Refining a minibinder against ubiquitin-60S ribosomal protein L40-like

The target is ubiquitin-60S ribosomal protein L40-like from Batoidea, the rays, and the sequence used may be one domain of it.

Target sequence: MGKTYQVFVNGLKGKTNTIDIGESEDDFKRMTVLSLKKKVVEKVLSEVGDTCDLRLLFSNEQLEDKKTLADYGIQDRSTILAVLGLVGGGMYSE

The starting design is a helical minibinder of 80 residues: QKSLLSRSLLVDLANTGLYILYENGLMSKKRGKKTLRRIKRYIKRRSAEELIKFQNKAIYLIQNFEDKSEELVKFLEGVQ

Predicted starting complex, target first:
């Protein structure tokens, strides 16, 4: 029985959200940032829509959609910060 | 130290912190708007080195919000 690979995502609604990736280490390493954004939107932001407004940060670096989790050294249970762009709206946005 | 994030991303990061504080009853709409305007001016005027320190501290406090909520208020409101 393999382990479940997951990451923690915070910055949304003041809570840490667990995102399950899968049971394969290869699938985890090869996951694109875009695919991860889609999982985050699906779990936490189901009413928000397009993932283009979501930015992910790891180790103070903005993650690029076409790169993989392995490209950034993201491991099982790593913590990733989600930031919504001003286009997505916030009470302090103009 | 990592490179400086874009100016727009720094503003979004600050807004994220202020919005989390508002949702948790630690910041009013009025104080948050005032604070964000000051932070936008800070981001516009400060050197890359200063902004890297700002982004790193903001990220840390937001990611540790459950334990660092008061420190996040103090940090964001203290921006000059």
């Amino acid at each position: 029985m393999g382990k479940t690979y997951q990451v923690f995502v915070n910055g949304l609604k003041g809570k840490t959200n667990t995102i399950d990736i899968g049971e394969s280490e290869d699938d985890f390493k090869r996951m694109t940032v875009l695919s991860l954004k889609k999982k985050v939107v699906e779990k936490v932001l189901s009413e928000v829509g397009d993932t283009c407004d979501l930015r992910l940060l790891f180790s103070n670096e903005q993650l690029e959609d076409k790169k993989t989790l392995a490209d950034y050294g993201i491991q099982d249970r790593s913590t990733i910060l989600a930031v919504l762009g001003l286009v997505g709206g916030g009470m302090y946005s103009e | 130290q990592k490179s400086l994030l874009s100016r727009s991303l720094l503003v979004d990061l600050a807004n994220t912190g202020l919005y989390i504080l508002y949702e948790n009853g630690l910041m009013s709409k009025k104080r948050g708007k005032k604070t964000l305007r000051r932070i936008k001016r800070y981001i516009k005027r400060r050197s890359a080195e200063e902004l890297i320190k700002f982004q790193n501290k903001a990220i840390y406090l937001i990611q540790n919000f459950e334990d660092k909520s008061e420190e996040l208020v103090k940090f964001l409101e203290g921006v000059q």

The site on the target combines hydrophobic strand residues (L57, L81, V83) with polar ones (N10, R55). Target loops add the stretch from G11 to T16, along with N60, Q62 and Y92. All structures and binding effects described here are computed, and none is measured.

At the start, the binder's first helix forms a salt bridge from D12 to target R55, while its third helix sets I59 and Q63 against target L81. Each trial makes replacements in the best design so far. Residues belong to the binder unless marked as the target's.

1. If D12→W/L18→Y were made, binding would probably stay about the same. In the first helix, W12 gives up the salt bridge to target R55 and instead lies across target D53, R55 and V83 to G85. Y18 loses the leucine's contact with target Y92. The broader packing may offset these losses, and the starting design stays.

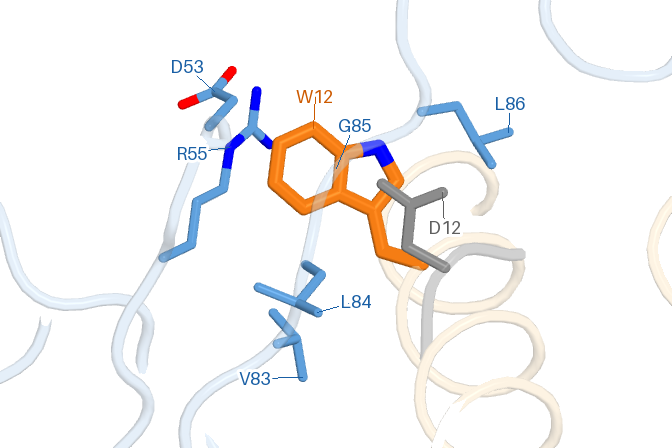
D12→W near target R55, V83 and G85, with the old side chain gray, the new one orange and target residues blue. These views use one predicted model apiece and draw its polar contacts as dashes; a bond that most other predictions lack is treated as absent in the text.

2. Following L18→M/I59→P/F65→D, the binder is predicted to bind more weakly. The original residues touch target Y92, L81 and G14 respectively, but the variant cannot be placed reliably on the target. Proline may disrupt the third helix, although the other replacements could also contribute. None is kept.

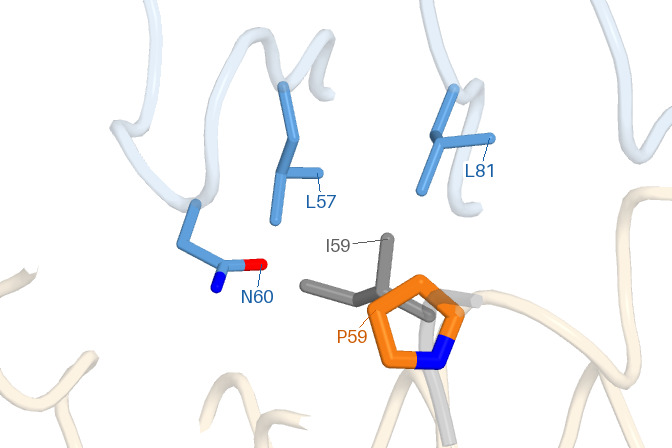
I59→P with target L57, N60 and L81.

3. Relative to the best design so far, Y22→I/E23→Q/F65→Y leaves the predicted association about unchanged. In the first helix, I22 keeps target Y92 but loses target M91, and Q23 gives up only glancing contacts. Y65 rests on target G14 as phenylalanine does. Position 22 seems not to require a ring, but the replacements are not carried forward.

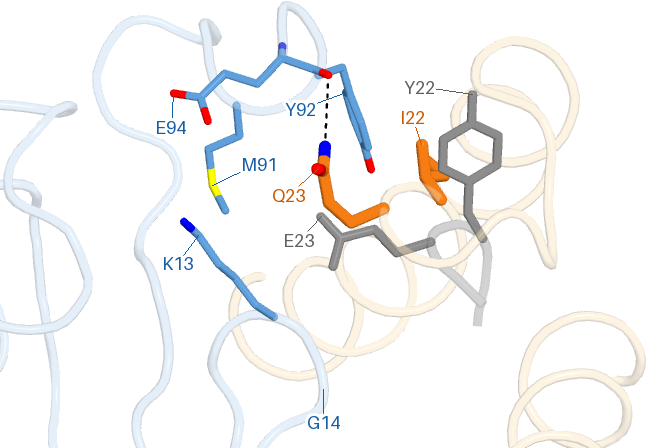
Y22→I/E23→Q with target K13, G14, M91 and Y92.

4. Making Y19→M/Q63→M would probably improve binding. M19, in the first helix, retains the contact with target M91. M63 loses glutamine's side-chain hydrogen bond to target N10, but keeps the backbone bond, still touches target N10 and L81, and adds target T79. A nonpolar side chain may suit this strand surface better, though neither replacement is tested alone. Both are carried forward.

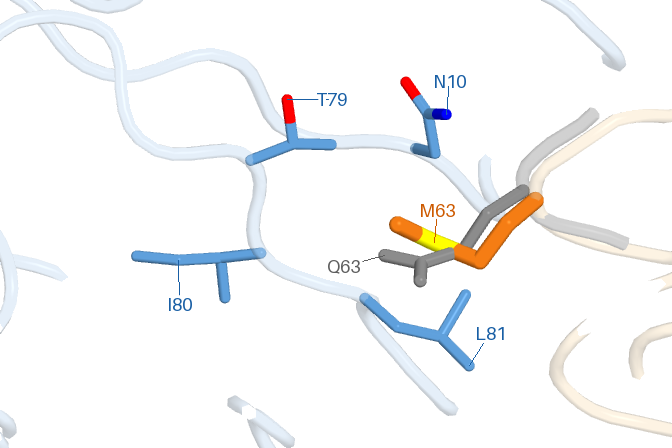
Q63→M with target N10, T79 and L81.

5. Following I20→N/N24→Y/M63→L, the binder is expected to bind more strongly. Where I20 simply leans on the target loop, N20 hydrogen-bonds to the backbone of target G11, L12 and G14. Y24 only grazes that loop. L63 keeps its backbone bond to target N10 and its contact with target L81, while I62 now engages both and E23 reaches target K13. Pairing an amide with exposed backbone plausibly helps, but the credit cannot be divided. All three replacements are kept.

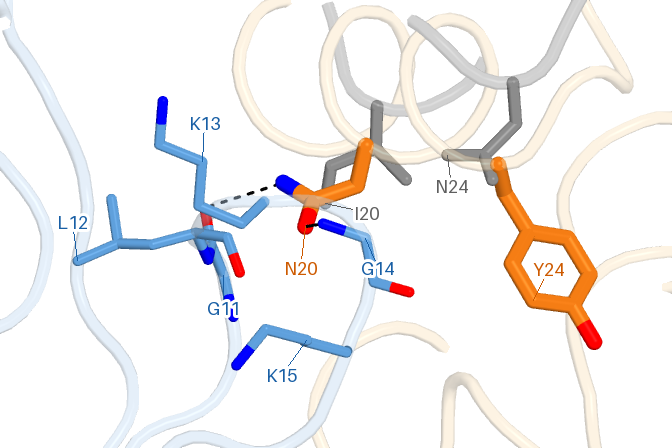
I20→N/N24→Y with target G11, L12, K13 and G14.

6. Compared with the best design so far, K40→R/I59→R weakens the predicted association. R59 still touches target N60 and L81 and even adds a hydrogen bond to the former, while R40, in the second helix, loses a faint contact with target E94. Elsewhere, M19 and L36 leave target Y92, and K29 leaves target M91. These losses, or a charge beside hydrophobic target L81, may outweigh the new bond. The pair is dropped.

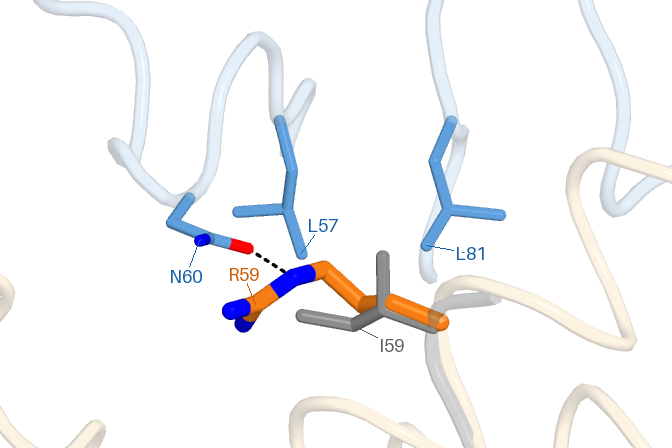
I59→R with target L57, N60 and L81.

7. If L9→I/N15→K were made, binding would probably suffer. In the first helix, I9 stays against target R55 but exchanges target V83 for target Q62. K15 only skims target L86 and Y92, where asparagine sits closely. M19 also loses target Y92, and N20 loses target L12. The long, charged lysine may fit poorly here, and neither replacement is retained.

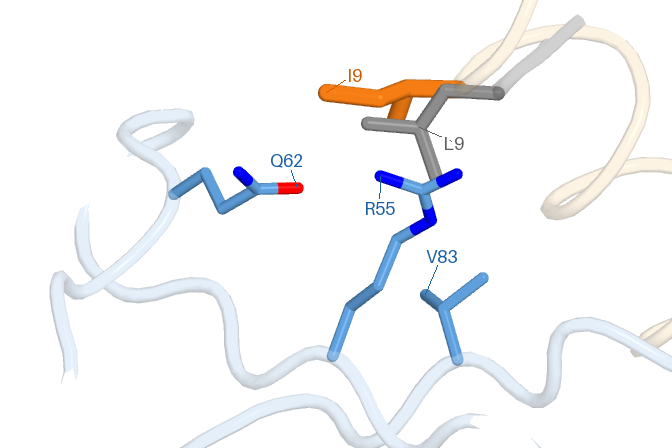
L9→I with target R55, Q62 and V83.

8. Following L5→E/M27→R/S28→T, the binder is predicted to bind far more weakly. All three positions lie in loops, with L5 brushing target L57 and N60, and the other two brushing target Y92. The variant has no dependable bound model, and such light contacts do not explain so large a loss. It is discarded.

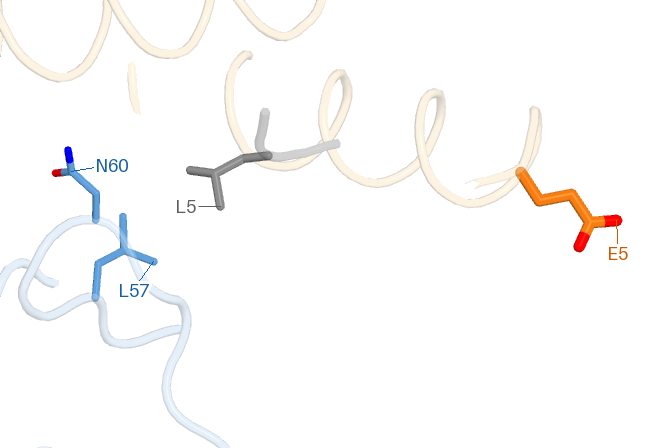
L5→E, with the variant laid onto the earlier design's pose, beside target L57 and N60.

9. Relative to the best design so far, Q1→G/N56→S hardly alters the computed association. Position 1 has no lasting target contact in either form. In the third helix, the shorter S56 loses the hydrogen bond to target N60, and the bonds from I62 to target N10 and from E66 to target T16 also disappear. These bonds appear dispensable, but the variant is not adopted.

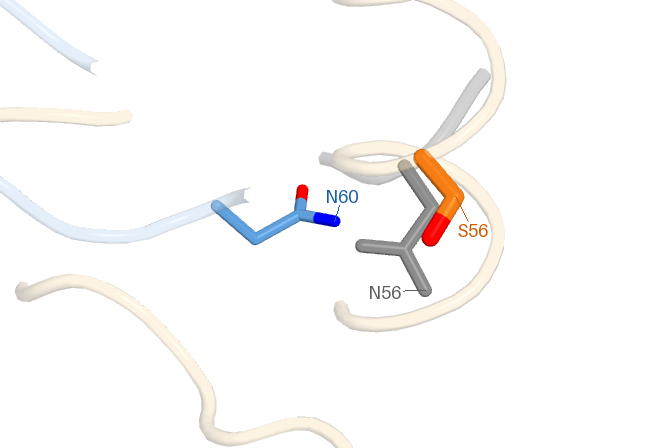
N56→S with target N60.

10. With L18→Y/F65→I, binding would probably be much the same. Y18 again loses target Y92, and I65 only skirts target G14, where phenylalanine rests. Y24 now lies against that glycine and hydrogen-bonds to its backbone, which may compensate, although N20 loses target L12. The best design so far stays.

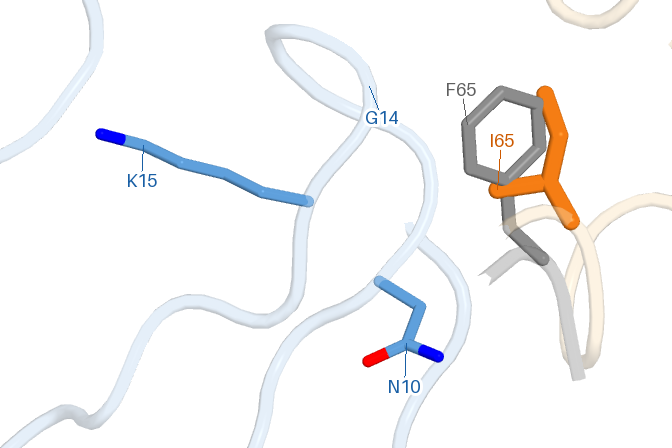
F65→I with target N10, G14 and K15.

11. After M19→F/F65→Y, the binder is expected to bind more weakly. M19 touches both target M91 and Y92, whereas F19 reaches only the former. Y65 keeps target G14, but N20 loses target L12 and E23 loses target K13. Because F65→Y is tolerated in trial 3, the likelier cause is a rigid ring replacing flexible methionine at position 19. Both replacements are dropped.

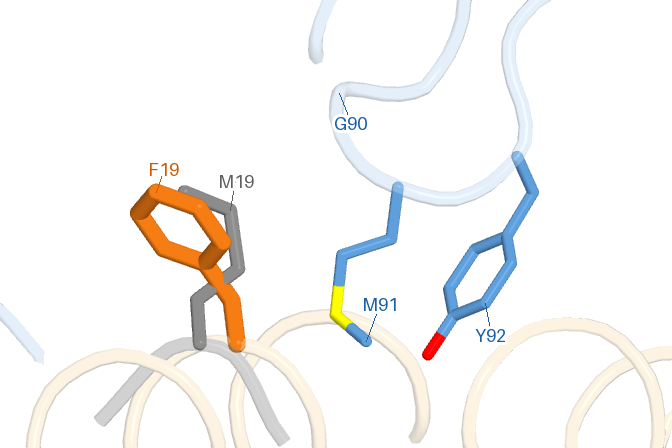
M19→F with target G90, M91 and Y92.

12. Against the best design so far, L9→I/N64→I makes little difference to the predicted association. I9 keeps target R55 and loses target V83, while position 64, in the third helix, stays at the fringe of target N10. E66 gains a hydrogen bond to target T16, and M19 loses target M91. The apparent tolerance of I9 points toward N15→K as the cause of the loss in trial 7. Nothing is carried forward.

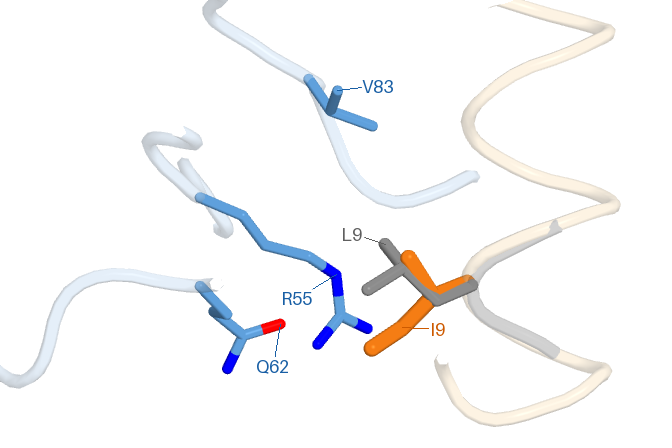
L9→I beside target R55, Q62 and V83.

13. If L9→R/G32→Y/E66→T were made, binding would probably be severely compromised. Beforehand, L9 lies against target R55 and V83, G32 in the second helix grazes target Y92, and E66 hydrogen-bonds to the backbone of target T16. No trustworthy arrangement emerges for the variant. R9 might repel target R55, or tyrosine might crowd the space left by glycine, but the causes cannot be separated. The variant is set aside.

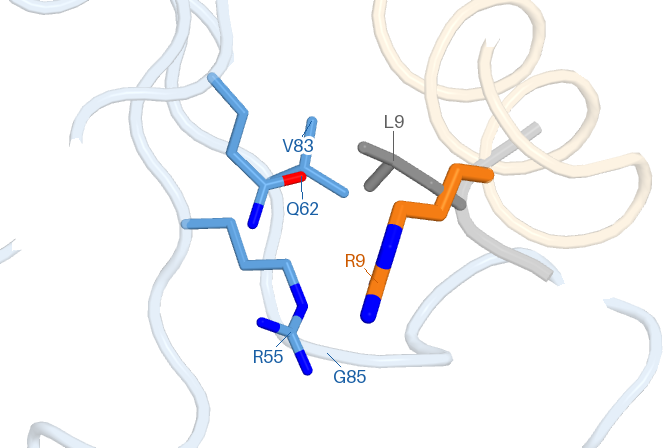
L9→R with target R55, Q62, V83 and G85.

14. Following R7→K/Y24→N, the binder is predicted to bind more strongly. Position 7, in the first helix, makes no persistent target contact with either side chain. Position 24 returns to its original asparagine and lightly touches target K13 and G14. N20 loses target L12 and E23 loses target K13, so the contacts do not explain the gain. Both replacements are carried forward, and the tyrosine from trial 5 appears unnecessary.

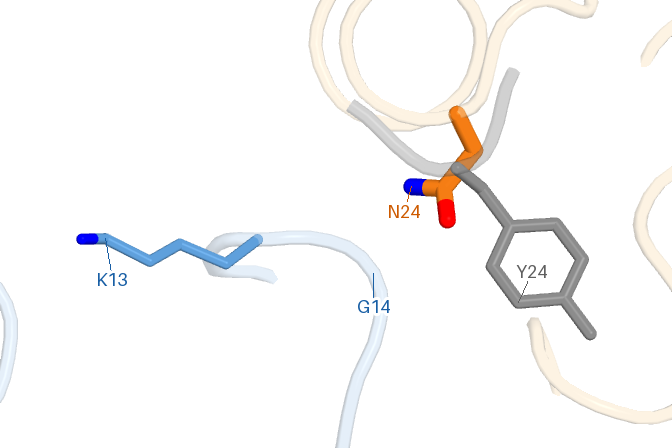
Y24→N with target K13 and G14.

15. Relative to the best design so far, L5→W/L63→M leaves the modelled association about level. W5 settles against target L57 and N60, which leucine only brushes, and hydrogen-bonds to the latter's backbone. M63 adds packing against target N10 and T79. However, L9 loses target Q62, N56 its bond to target N60, and I59 its contact with target L57. Tryptophan may be taking over surface that the binder already uses. The pair is not kept.

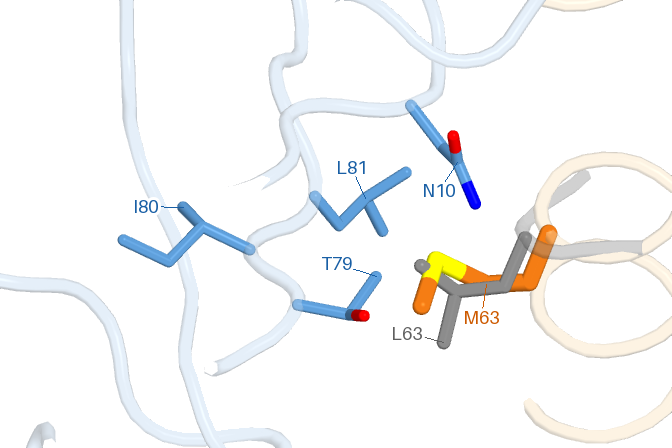
L63→M with target N10, T79 and L81.

16. Making L5→W/L36→F/L63→M would probably leave binding about where it is. W5 and M63 behave as in the previous trial, and the same contacts vanish elsewhere. In the second helix, F36 reaches target L86 and Y92, whereas L36 has no stable partner. This extra packing brings no evident benefit, so the best design so far stands.

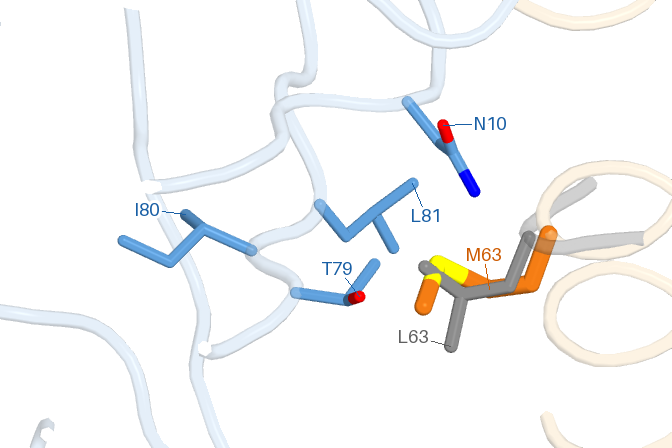
L63→M beside target N10, T79, I80 and L81.

17. Following L5→W/L36→F/E49→K, the binder is expected to bind about as strongly as before. W5 repeats its contacts, F36 meets target L86, Y92 and S93, and position 49 in the third helix remains outside the interface. The losses at L9, N56 and I59 recur with leucine at position 63, which suggests that they come from W5. These replacements are left behind.

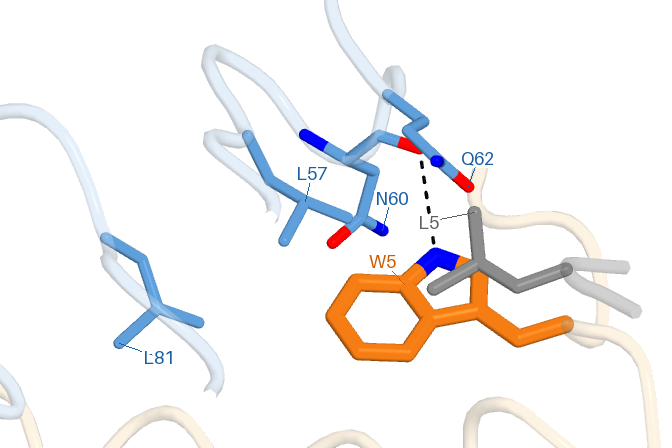
L5→W with target L57, N60, Q62 and L81.

18. Compared with the best design so far, L13→K/S28→R/I59→L greatly weakens the predicted association. Before the change, L13 in the first helix lightly touches target L81 and V83, the loop residue S28 has no regular target contact, and I59 sits against target L57, N60 and L81. The variant's placement is too uncertain to give contacts. A charge near the hydrophobic strands or a changed shape at position 59 could be responsible. None of the replacements is kept.

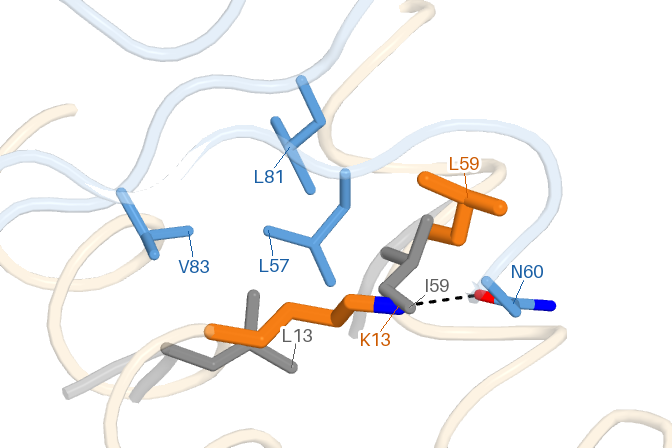
I59→L/L13→K with target L57, N60, L81 and V83.

The best design overall comes from trial 14. It differs from the start by R7→K/Y19→M/I20→N/Q63→L, has a confidently modelled interface and is predicted to bind far better.

Final sequence: QKSLLSKSLLVDLANTGLMNLYENGLMSKKRGKKTLRRIKRYIKRRSAEELIKFQNKAIYLILNFEDKSEELVKFLEGVQ

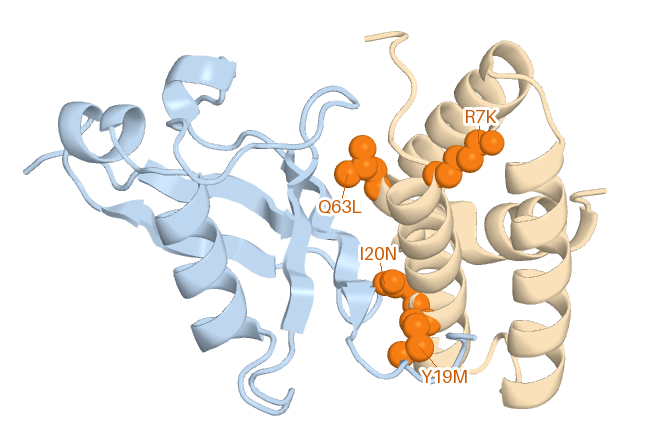
The whole final complex, with the target pale blue, the binder pale orange and the side chains that differ from the start as orange spheres.

The predictions favor a binder that covers the target's hydrophobic strands with nonpolar side chains and offers hydrogen bonds to its loop backbone. I59, I62 and L63 gather around target L81, with methionine apparently also acceptable at 63. L9 covers target R55 and V83, and isoleucine seems tolerated there. A small amide at 20 bonds to target G11 and G14, while flexible M19 joins Y22 against target Y92. D12 pairs with target R55, T16 bonds to the backbone of target L84, and F65 rests on target G14, though neither the salt bridge nor that ring appears essential.

The predictions disfavor variants with positive charges at 9, 13, 15 or 59, proline in the third helix, or phenylalanine at 19, and even lightly engaged loops are not always safe to change. These preferences are inferences, because every trial combines replacements. Large aromatics at 5 and 36 add contacts without a predicted gain in binding, so a new contact is best judged together with what changes across the rest of the interface.